# Editing a minibinder against a DUF6455 domain-containing protein

Target, a DUF6455 domain-containing protein from Pleomorphomonadaceae: MTDRPNIDTAIPHLMGRMASTLGINPAEAFDPATIEAAAERCTHCPDVAACREWLDLAAIRGADRPPELCANHDLFEKAGQIETI

Starting binder, 93 residues: SLSKEEFYEIFERIMRENKEEFKEQMRDFFKENGLEASEEEVEKLLKQAKKRALSAMEFFYEQGFIDSEEDLYYNVKNFMRVMIRKIVEKVAQ

Predicted complex (target, then binder):
Amino acid sequence: MTDRPNIDTAIPHLMGRMASTLGINPAEAFDPATIEAAAERCTHCPDVAACREWLDLAAIRGADRPPELCANHDLFEKAGQIETI
Amino acid sequence: SLSKEEFYEIFERIMRENKEEFKEQMRDFFKENGLEASEEEVEKLLKQAKKRALSAMEFFYEQGFIDSEEDLYYNVKNFMRVMIRKIVEKVAQ
């Protein structure tokens, strides 16, 4: 049996992977309540498999914007426009 | 799961083992922007990117988003690519 880990237990890791792929440090970009709400949206996301597939491709080619399928699309897109480098 | 000591040791190993790859990525981004950078400038900017990556990975570790070397490797590589690109783009402004 070589199936993926239980997807429900991996959902917080996917949010972290999305943030890393977009170069967002949530501690700098959002307050704690916003982070909690974003994690909650991920737990109810109907597109977890599509999210993982998108992340796999983005790891190869990079990404400038969150995918349209992401429940946190607007949140991450706005944060990506704010640069503190 | 990772102890705090293991987290830092693995992070430093990832940075050390991939240093040349990160430098080459940075040089590639410079060329894409019509620029070149000295070895000294590449090293300096890479240290800046590393500092930003460490801060983000510490947060992910504290939140429980990273609990294995594989997770840390994935996140560091992806985050570093974006930090390197953004740092070079800022220099090019």

The site centres on the target's helical stretch from P12 to L22 and the G23–N25 loop, flanked by P26–E28, L55–A59 and the C-terminal tail. The binder meets it with helix 2, helix 3 and the loop between them.

All structures and effects here come from prediction, not measurement. Each variant is made from, and compared with, the best design so far, called the baseline.

## 1. R52→Y/N78→S/F79→L

Problem: If we make R52→Y/N78→S/F79→L, do we lose predicted affinity?

Solution: Yes, it falls sharply. On helix 2, tyrosine cannot reproduce R52's salt bridge to target E28, and the hydrogen bond to the target's T84 backbone goes too. On helix 3, S78 trades target A59 for S20, and L79 no longer reaches target I24. Any of these losses may matter.

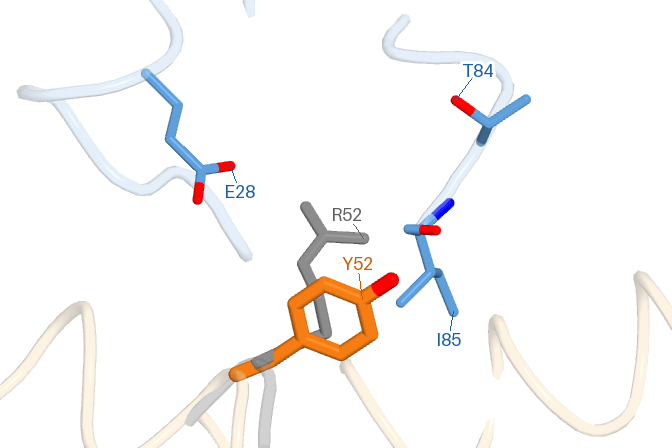
R52→Y near target E28, T84 and I85, with the old side chain gray, the new one orange and target residues blue. Throughout, dashed lines are the polar contacts of just the one model drawn; some don't hold up in repeat predictions, and the text doesn't count them.

## 2. F79→H

Problem: Is F79→H likely to strengthen binding?

Solution: Yes, likely. Histidine keeps phenylalanine's packing against target S20, G23 and I24 and adds hydrogen bonds to S20, while binder N75 loses its own. A ring that can hydrogen-bond seems to suit this partly polar surface. H79 joins the baseline.

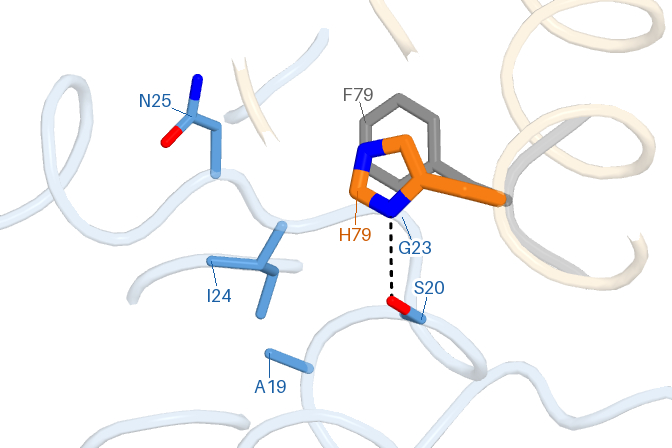
F79→H beside target S20, G23 and I24.

## 3. A56→H/F65→N/Y74→Q

Problem: After A56→H/F65→N/Y74→Q, is the binder predicted to attach better?

Solution: No, far less well. H56 rests on target N25 as alanine does. In the loop, N65 swaps packing on target P12, M15, G16 and A39 for contacts with I11 and H13. On helix 3, Q74 only grazes target R17 and A59, where tyrosine packs. Losing two aromatic rings is a plausible cause.

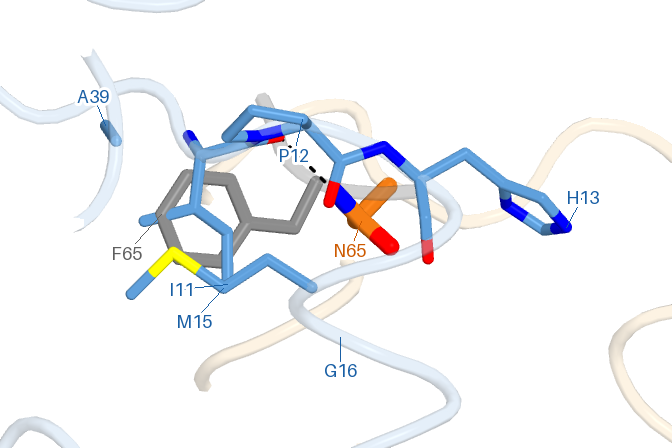
F65→N among target I11, P12, H13, M15 and G16.

## 4. F59→L/F60→L/R81→E

Problem: Is predicted binding impaired by F59→L/F60→L/R81→E?

Solution: Yes, severely, and the binder cannot be placed reliably. In the baseline, F59 covers target P26, A27 and I35, F60 covers G16, A19 and P26, and R81 hydrogen-bonds to the target's A59 backbone. Leucines offer less surface and glutamate cannot donate that bond, but the edits' effects cannot be separated.

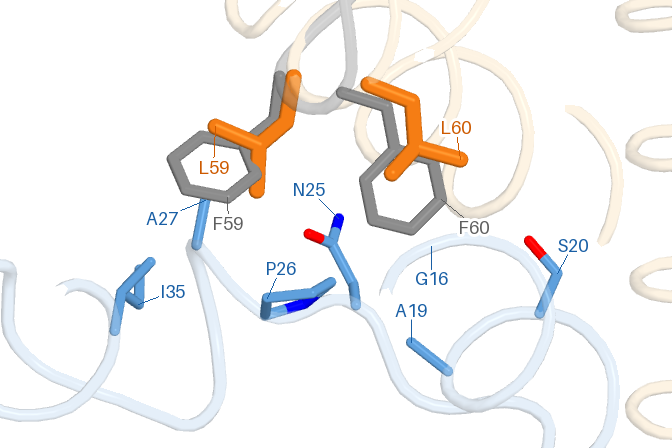
F59→L/F60→L near target G16, A19, P26, A27 and I35.

## 5. F65→M/R81→K/R85→I

Problem: If we make F65→M/R81→K/R85→I, does predicted affinity drop?

Solution: Yes, it drops. M65 retains target P12, M15 and G16 but misses A39. On helix 3, K81 loses arginine's hydrogen bond to the target backbone, and I85 gives up a faint contact with target D64. Small losses may be adding up.

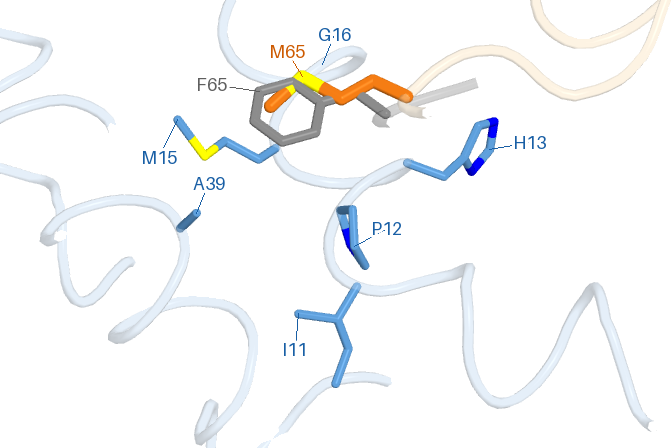
F65→M beside target P12, M15, G16 and A39.

## 6. Y74→E/N75→M

Problem: Is Y74→E/N75→M likely to strengthen binding?

Solution: No, it probably weakens it. Y74 packs against target R17, L55 and A59 and hydrogen-bonds to T21 and the L55 backbone; glutamate keeps no lasting contact. M75 just brushes target S20, where asparagine packs, and the binder shifts. A short charged side chain seems a poor substitute for the ring.

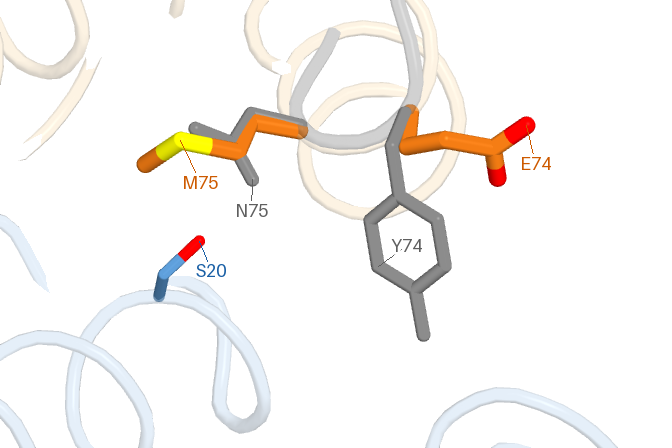
Y74→E/N75→M near target S20, with the old binder laid onto the new pose.

## 7. Y74→W

Problem: Could you say whether Y74→W is expected to improve attachment?

Solution: No, it stays about as before. Tryptophan packs on the same target R17, L55 and A59 without tyrosine's hydrogen bonds, and binder N75 regains its bond to S20. The ring's packing may matter more than the hydroxyl. The baseline keeps Y74.

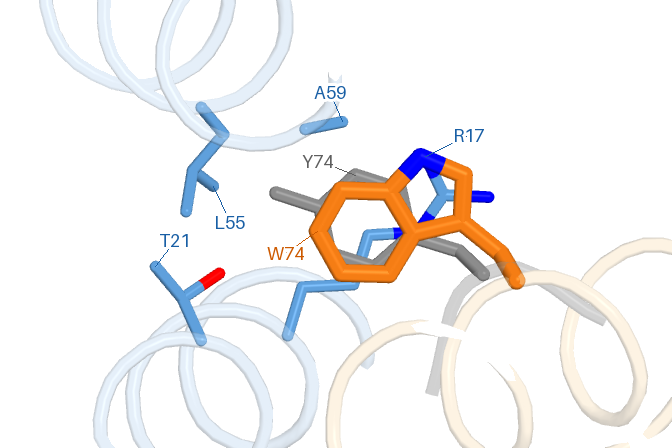
Y74→W among target R17, T21, L55 and A59.

## 8. A56→F/F65→G/N75→L

Problem: Is modelled binding impaired by A56→F/F65→G/N75→L?

Solution: Yes, badly. Where alanine touches only target N25, F56 spreads over A19, S20 and I24–P26. The binder shifts, and its F60 loses A19 and P26. G65 vacates the target's P12/M15 patch, and L75 moves from R17 and S20 to I7. The added bulk may displace a useful neighbour, though removing F65's ring could be enough.

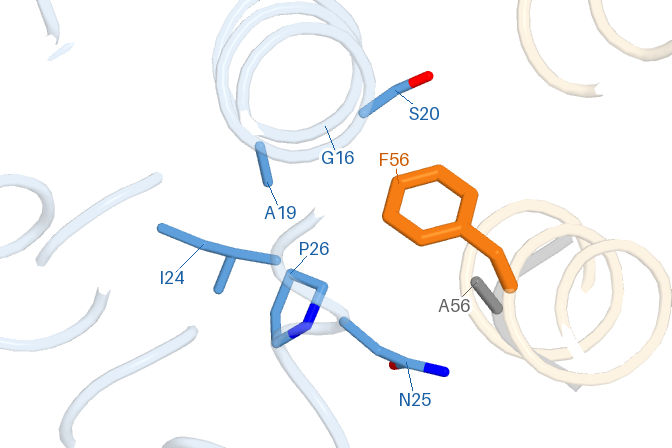
A56→F beside target A19, S20, I24, N25 and P26.

## 9. M83→R

Problem: If we make M83→R, do we lose computed affinity?

Solution: Yes, a great deal. On helix 3, methionine lies against target G23, whereas arginine forms a salt bridge with target E83. Elsewhere, binder D71 loses its salt bridge to R17 and Y74 loses both hydrogen bonds. The new charge pair apparently cannot repay the lost packing and wider disturbance.

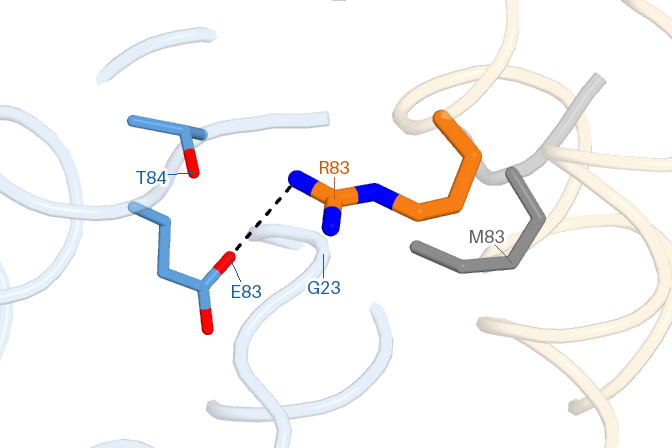
M83→R near target G23, E83 and T84.

## 10. K44→E

Problem: Is K44→E likely to strengthen binding?

Solution: No, it is probably neutral. Neither side chain at this helix 2 position stays in contact with the target, which may be why reversing the charge matters little. Binder K90 gains contacts with target I85, but the edit is not retained.

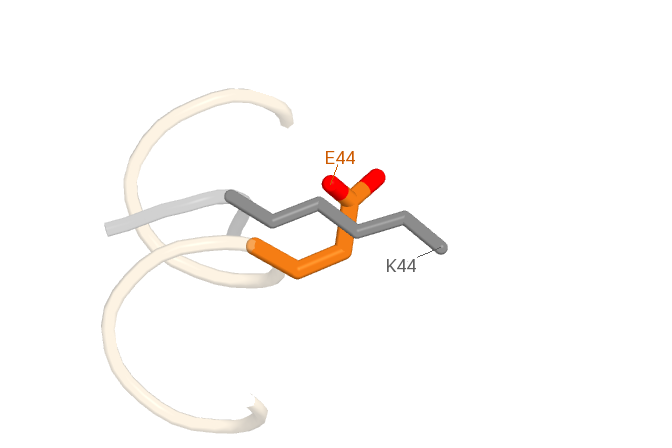
K44→E, with no target residue close enough to draw.

## 11. F60→P/D71→E/K86→R

Problem: After F60→P/D71→E/K86→R, is the binder expected to attach better?

Solution: No, far less well, and no dependable arrangement emerges. E71 and R86 preserve the charges that pair with target R17 and E83 in the baseline. Proline is the likeliest culprit, since it removes the ring over target G16, A19 and P26 and may distort helix 2, but it is not tested alone.

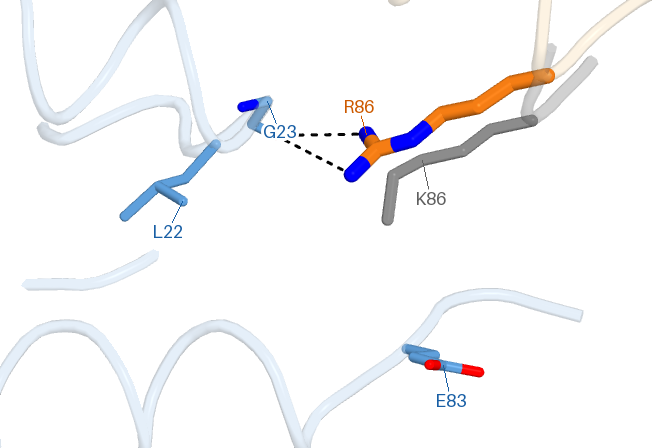
K86→R near target L22, G23 and E83.

## 12. G64→Y/Y74→M/K86→R

Problem: Is predicted binding impaired by G64→Y/Y74→M/K86→R?

Solution: Yes, greatly. Y64 replaces a flexible loop glycine yet only skims target H13. M74 keeps just R17 of tyrosine's target partners. R86 leaves target E83 for I85 and the L22 and G23 backbone. The D71–R17 salt bridge and H79's bond to target S20 also vanish, so the damage seems widely spread.

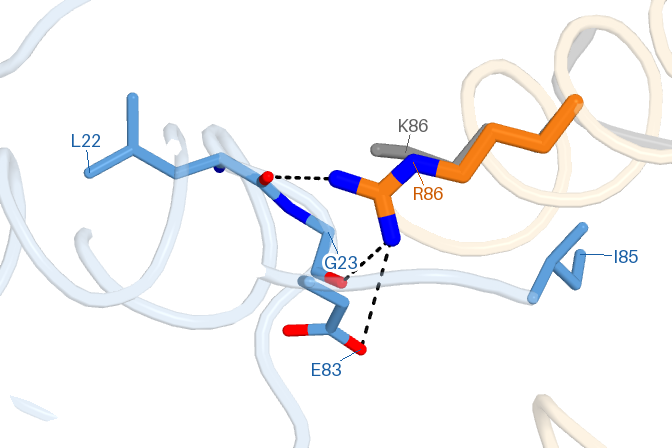
K86→R among target L22, G23, E83 and I85.

## 13. K86→E

Problem: If we make K86→E, do we lose predicted affinity?

Solution: Yes, it falls steeply. Lysine on helix 3 forms a salt bridge with target E83, while glutamate merely brushes I82. Binder D71 also loses target H13 and R17. Repulsion from the acidic tail is a reasonable explanation.

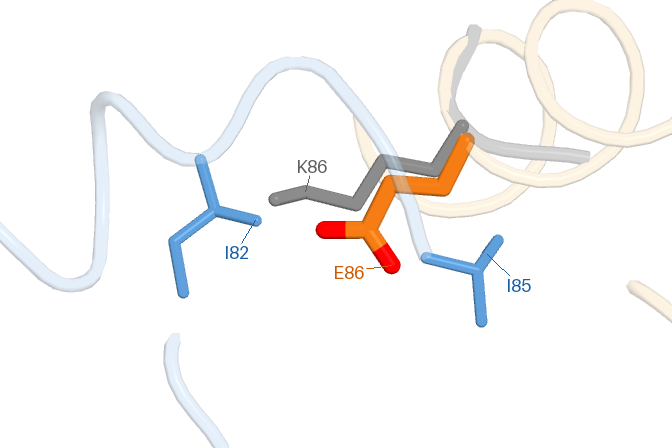
K86→E near target I82 and I85, with the old binder laid onto the new pose.

## 14. A53→S/F65→W/D71→E

Problem: Is A53→S/F65→W/D71→E likely to strengthen binding?

Solution: Yes, likely. W65 keeps target P12, M15 and G16 and trades A39 for P26 and I35. The longer E71 retains the salt bridge to target R17 and adds a hydrogen bond to H13. Position 53 has no consistent contact either way. Greater reach at 65 and 71 may outweigh the hydrogen bonds Y74 loses. All three edits enter the baseline.

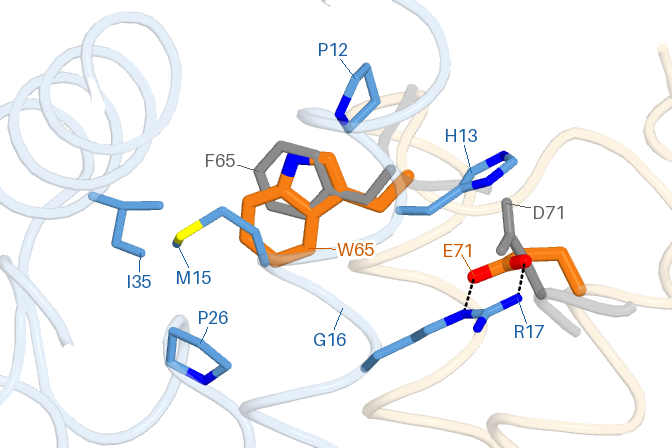
F65→W/D71→E near target P12, H13, M15, R17, P26 and I35.

## 15. A56→M/M57→A/F60→L

Problem: Could you say whether A56→M/M57→A/F60→L improves modelled attachment?

Solution: No, it is about as before. L60 keeps target G16 and P26 but loses A19. M56 adds target S20 to its N25 contact, while A57 gives up a light touch on S20. Growth at 56 may offset shrinkage nearby, and the ring at 60 is evidently dispensable in this combination. The baseline stands.

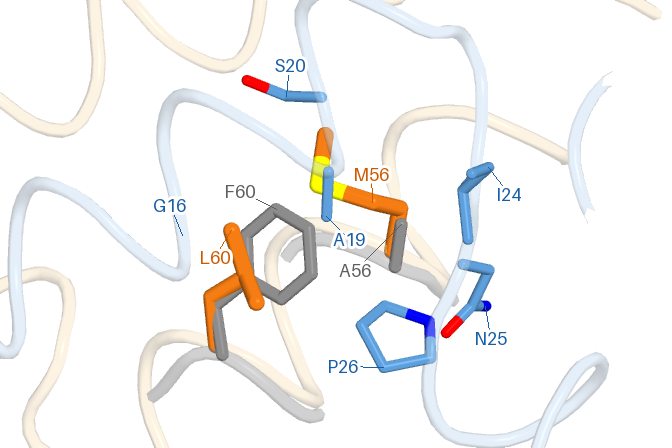
A56→M/F60→L beside target G16, A19, S20, N25 and P26.

## 16. R52→K/E71→D/V82→A

Problem: Is computed binding impaired by R52→K/E71→D/V82→A?

Solution: No, it is preserved. K52 and D71 maintain the salt bridges to target E28 and R17, although the hydrogen bonds to T84 and H13 go. A82 touches target L22 and G23 more lightly than valine. Keeping the charges may be enough here. None of these edits is adopted.

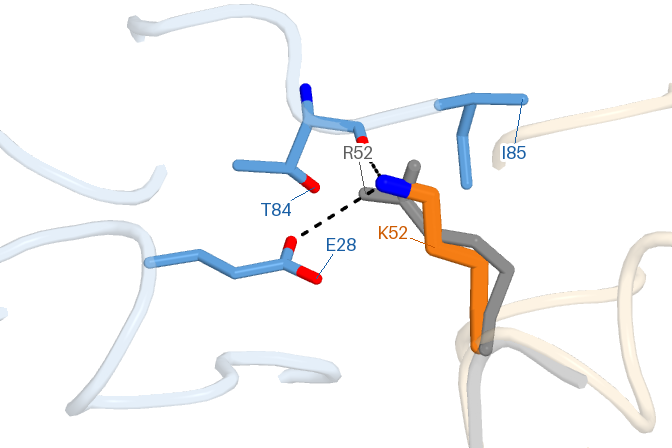
R52→K near target E28, T84 and I85.

## 17. W65→L/E71→Q/H79→S

Problem: If we make W65→L/E71→Q/H79→S, do we lose predicted affinity?

Solution: Yes, much of it, and the binder sits differently. L65 touches only target G16 and R17, abandoning tryptophan's broad patch. Uncharged Q71 leaves target H13 and R17 for A59, and S79 keeps G23 but loses S20. Together, the two rings and the charge probably help position the binder.

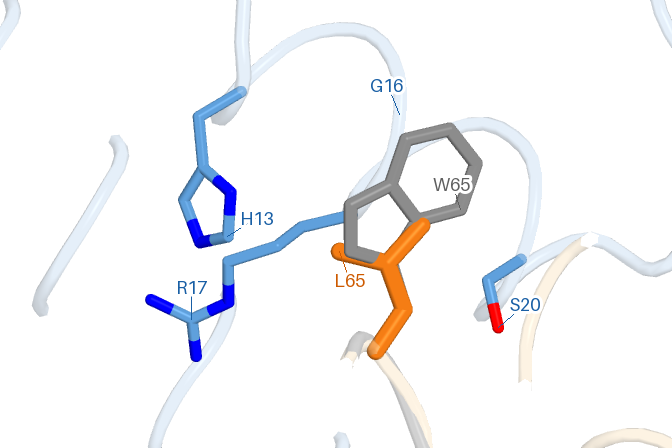
W65→L near target H13, G16 and R17, with the old binder laid onto the new pose.

## 18. F59→A/Y74→W

Problem: Is F59→A/Y74→W likely to strengthen binding?

Solution: Yes, likely. In this baseline Y74 packs only on target R17, and tryptophan recovers L55 and A59. Binder A59 keeps target P26 but releases A27 and I35, and binder Q63 now meets I35. The R52–E28 salt bridge disappears. Y74→W alone is neutral in variant 7, so the gain may reflect F59→A, the changed baseline or the pairing. Both edits are kept.

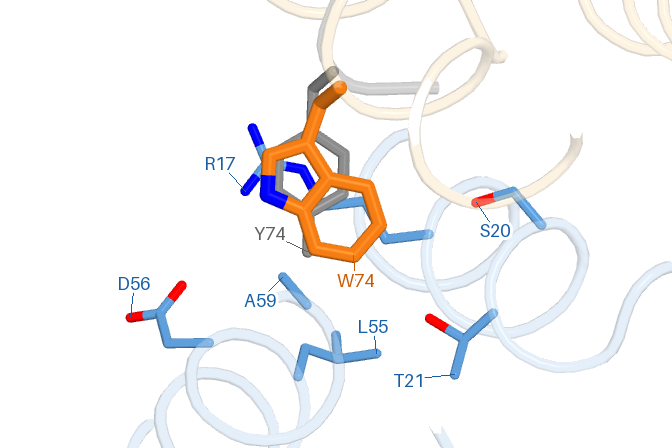
Y74→W among target R17, L55 and A59.

## The final design

Variant 18 is the best overall and is predicted to bind far better than the start. It carries A53→S/F59→A/F65→W/D71→E/Y74→W/F79→H, and its interface is modelled with confidence.

Final binder: SLSKEEFYEIFERIMRENKEEFKEQMRDFFKENGLEASEEEVEKLLKQAKKRSLSAMEAFYEQGWIDSEEELYWNVKNHMRVMIRKIVEKVAQ

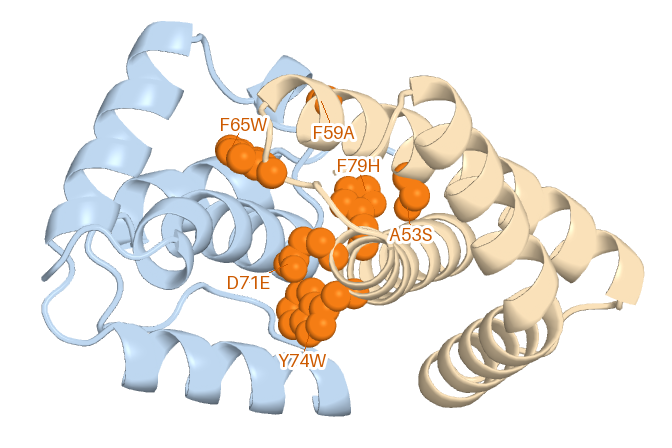
The final complex, with the target pale blue, the binder pale orange and side chains that differ from the start as orange spheres.

## What this target wants

The predictions favor large aromatic side chains at binder position 65, over target P12, M15 and G16, and at 74, against target R17, L55 and A59. At 79 they favor histidine, which can both pack and hydrogen-bond around target S20–I24. They also favor a hydrophobic residue at 60 over target G16 and P26, an acid at 71 facing target R17, methionine at 83 against target G23, and lysine at 86 near the target's tail. Binder position 59 can be small, at least alongside W65 and W74.

The clearest edits to avoid are arginine at 83 and glutamate at 86, each predicted to be very costly alone. Every variant that removes the ring at 65 or 74 also fares worse, as does the one with proline at 60, though all of these carry other edits too.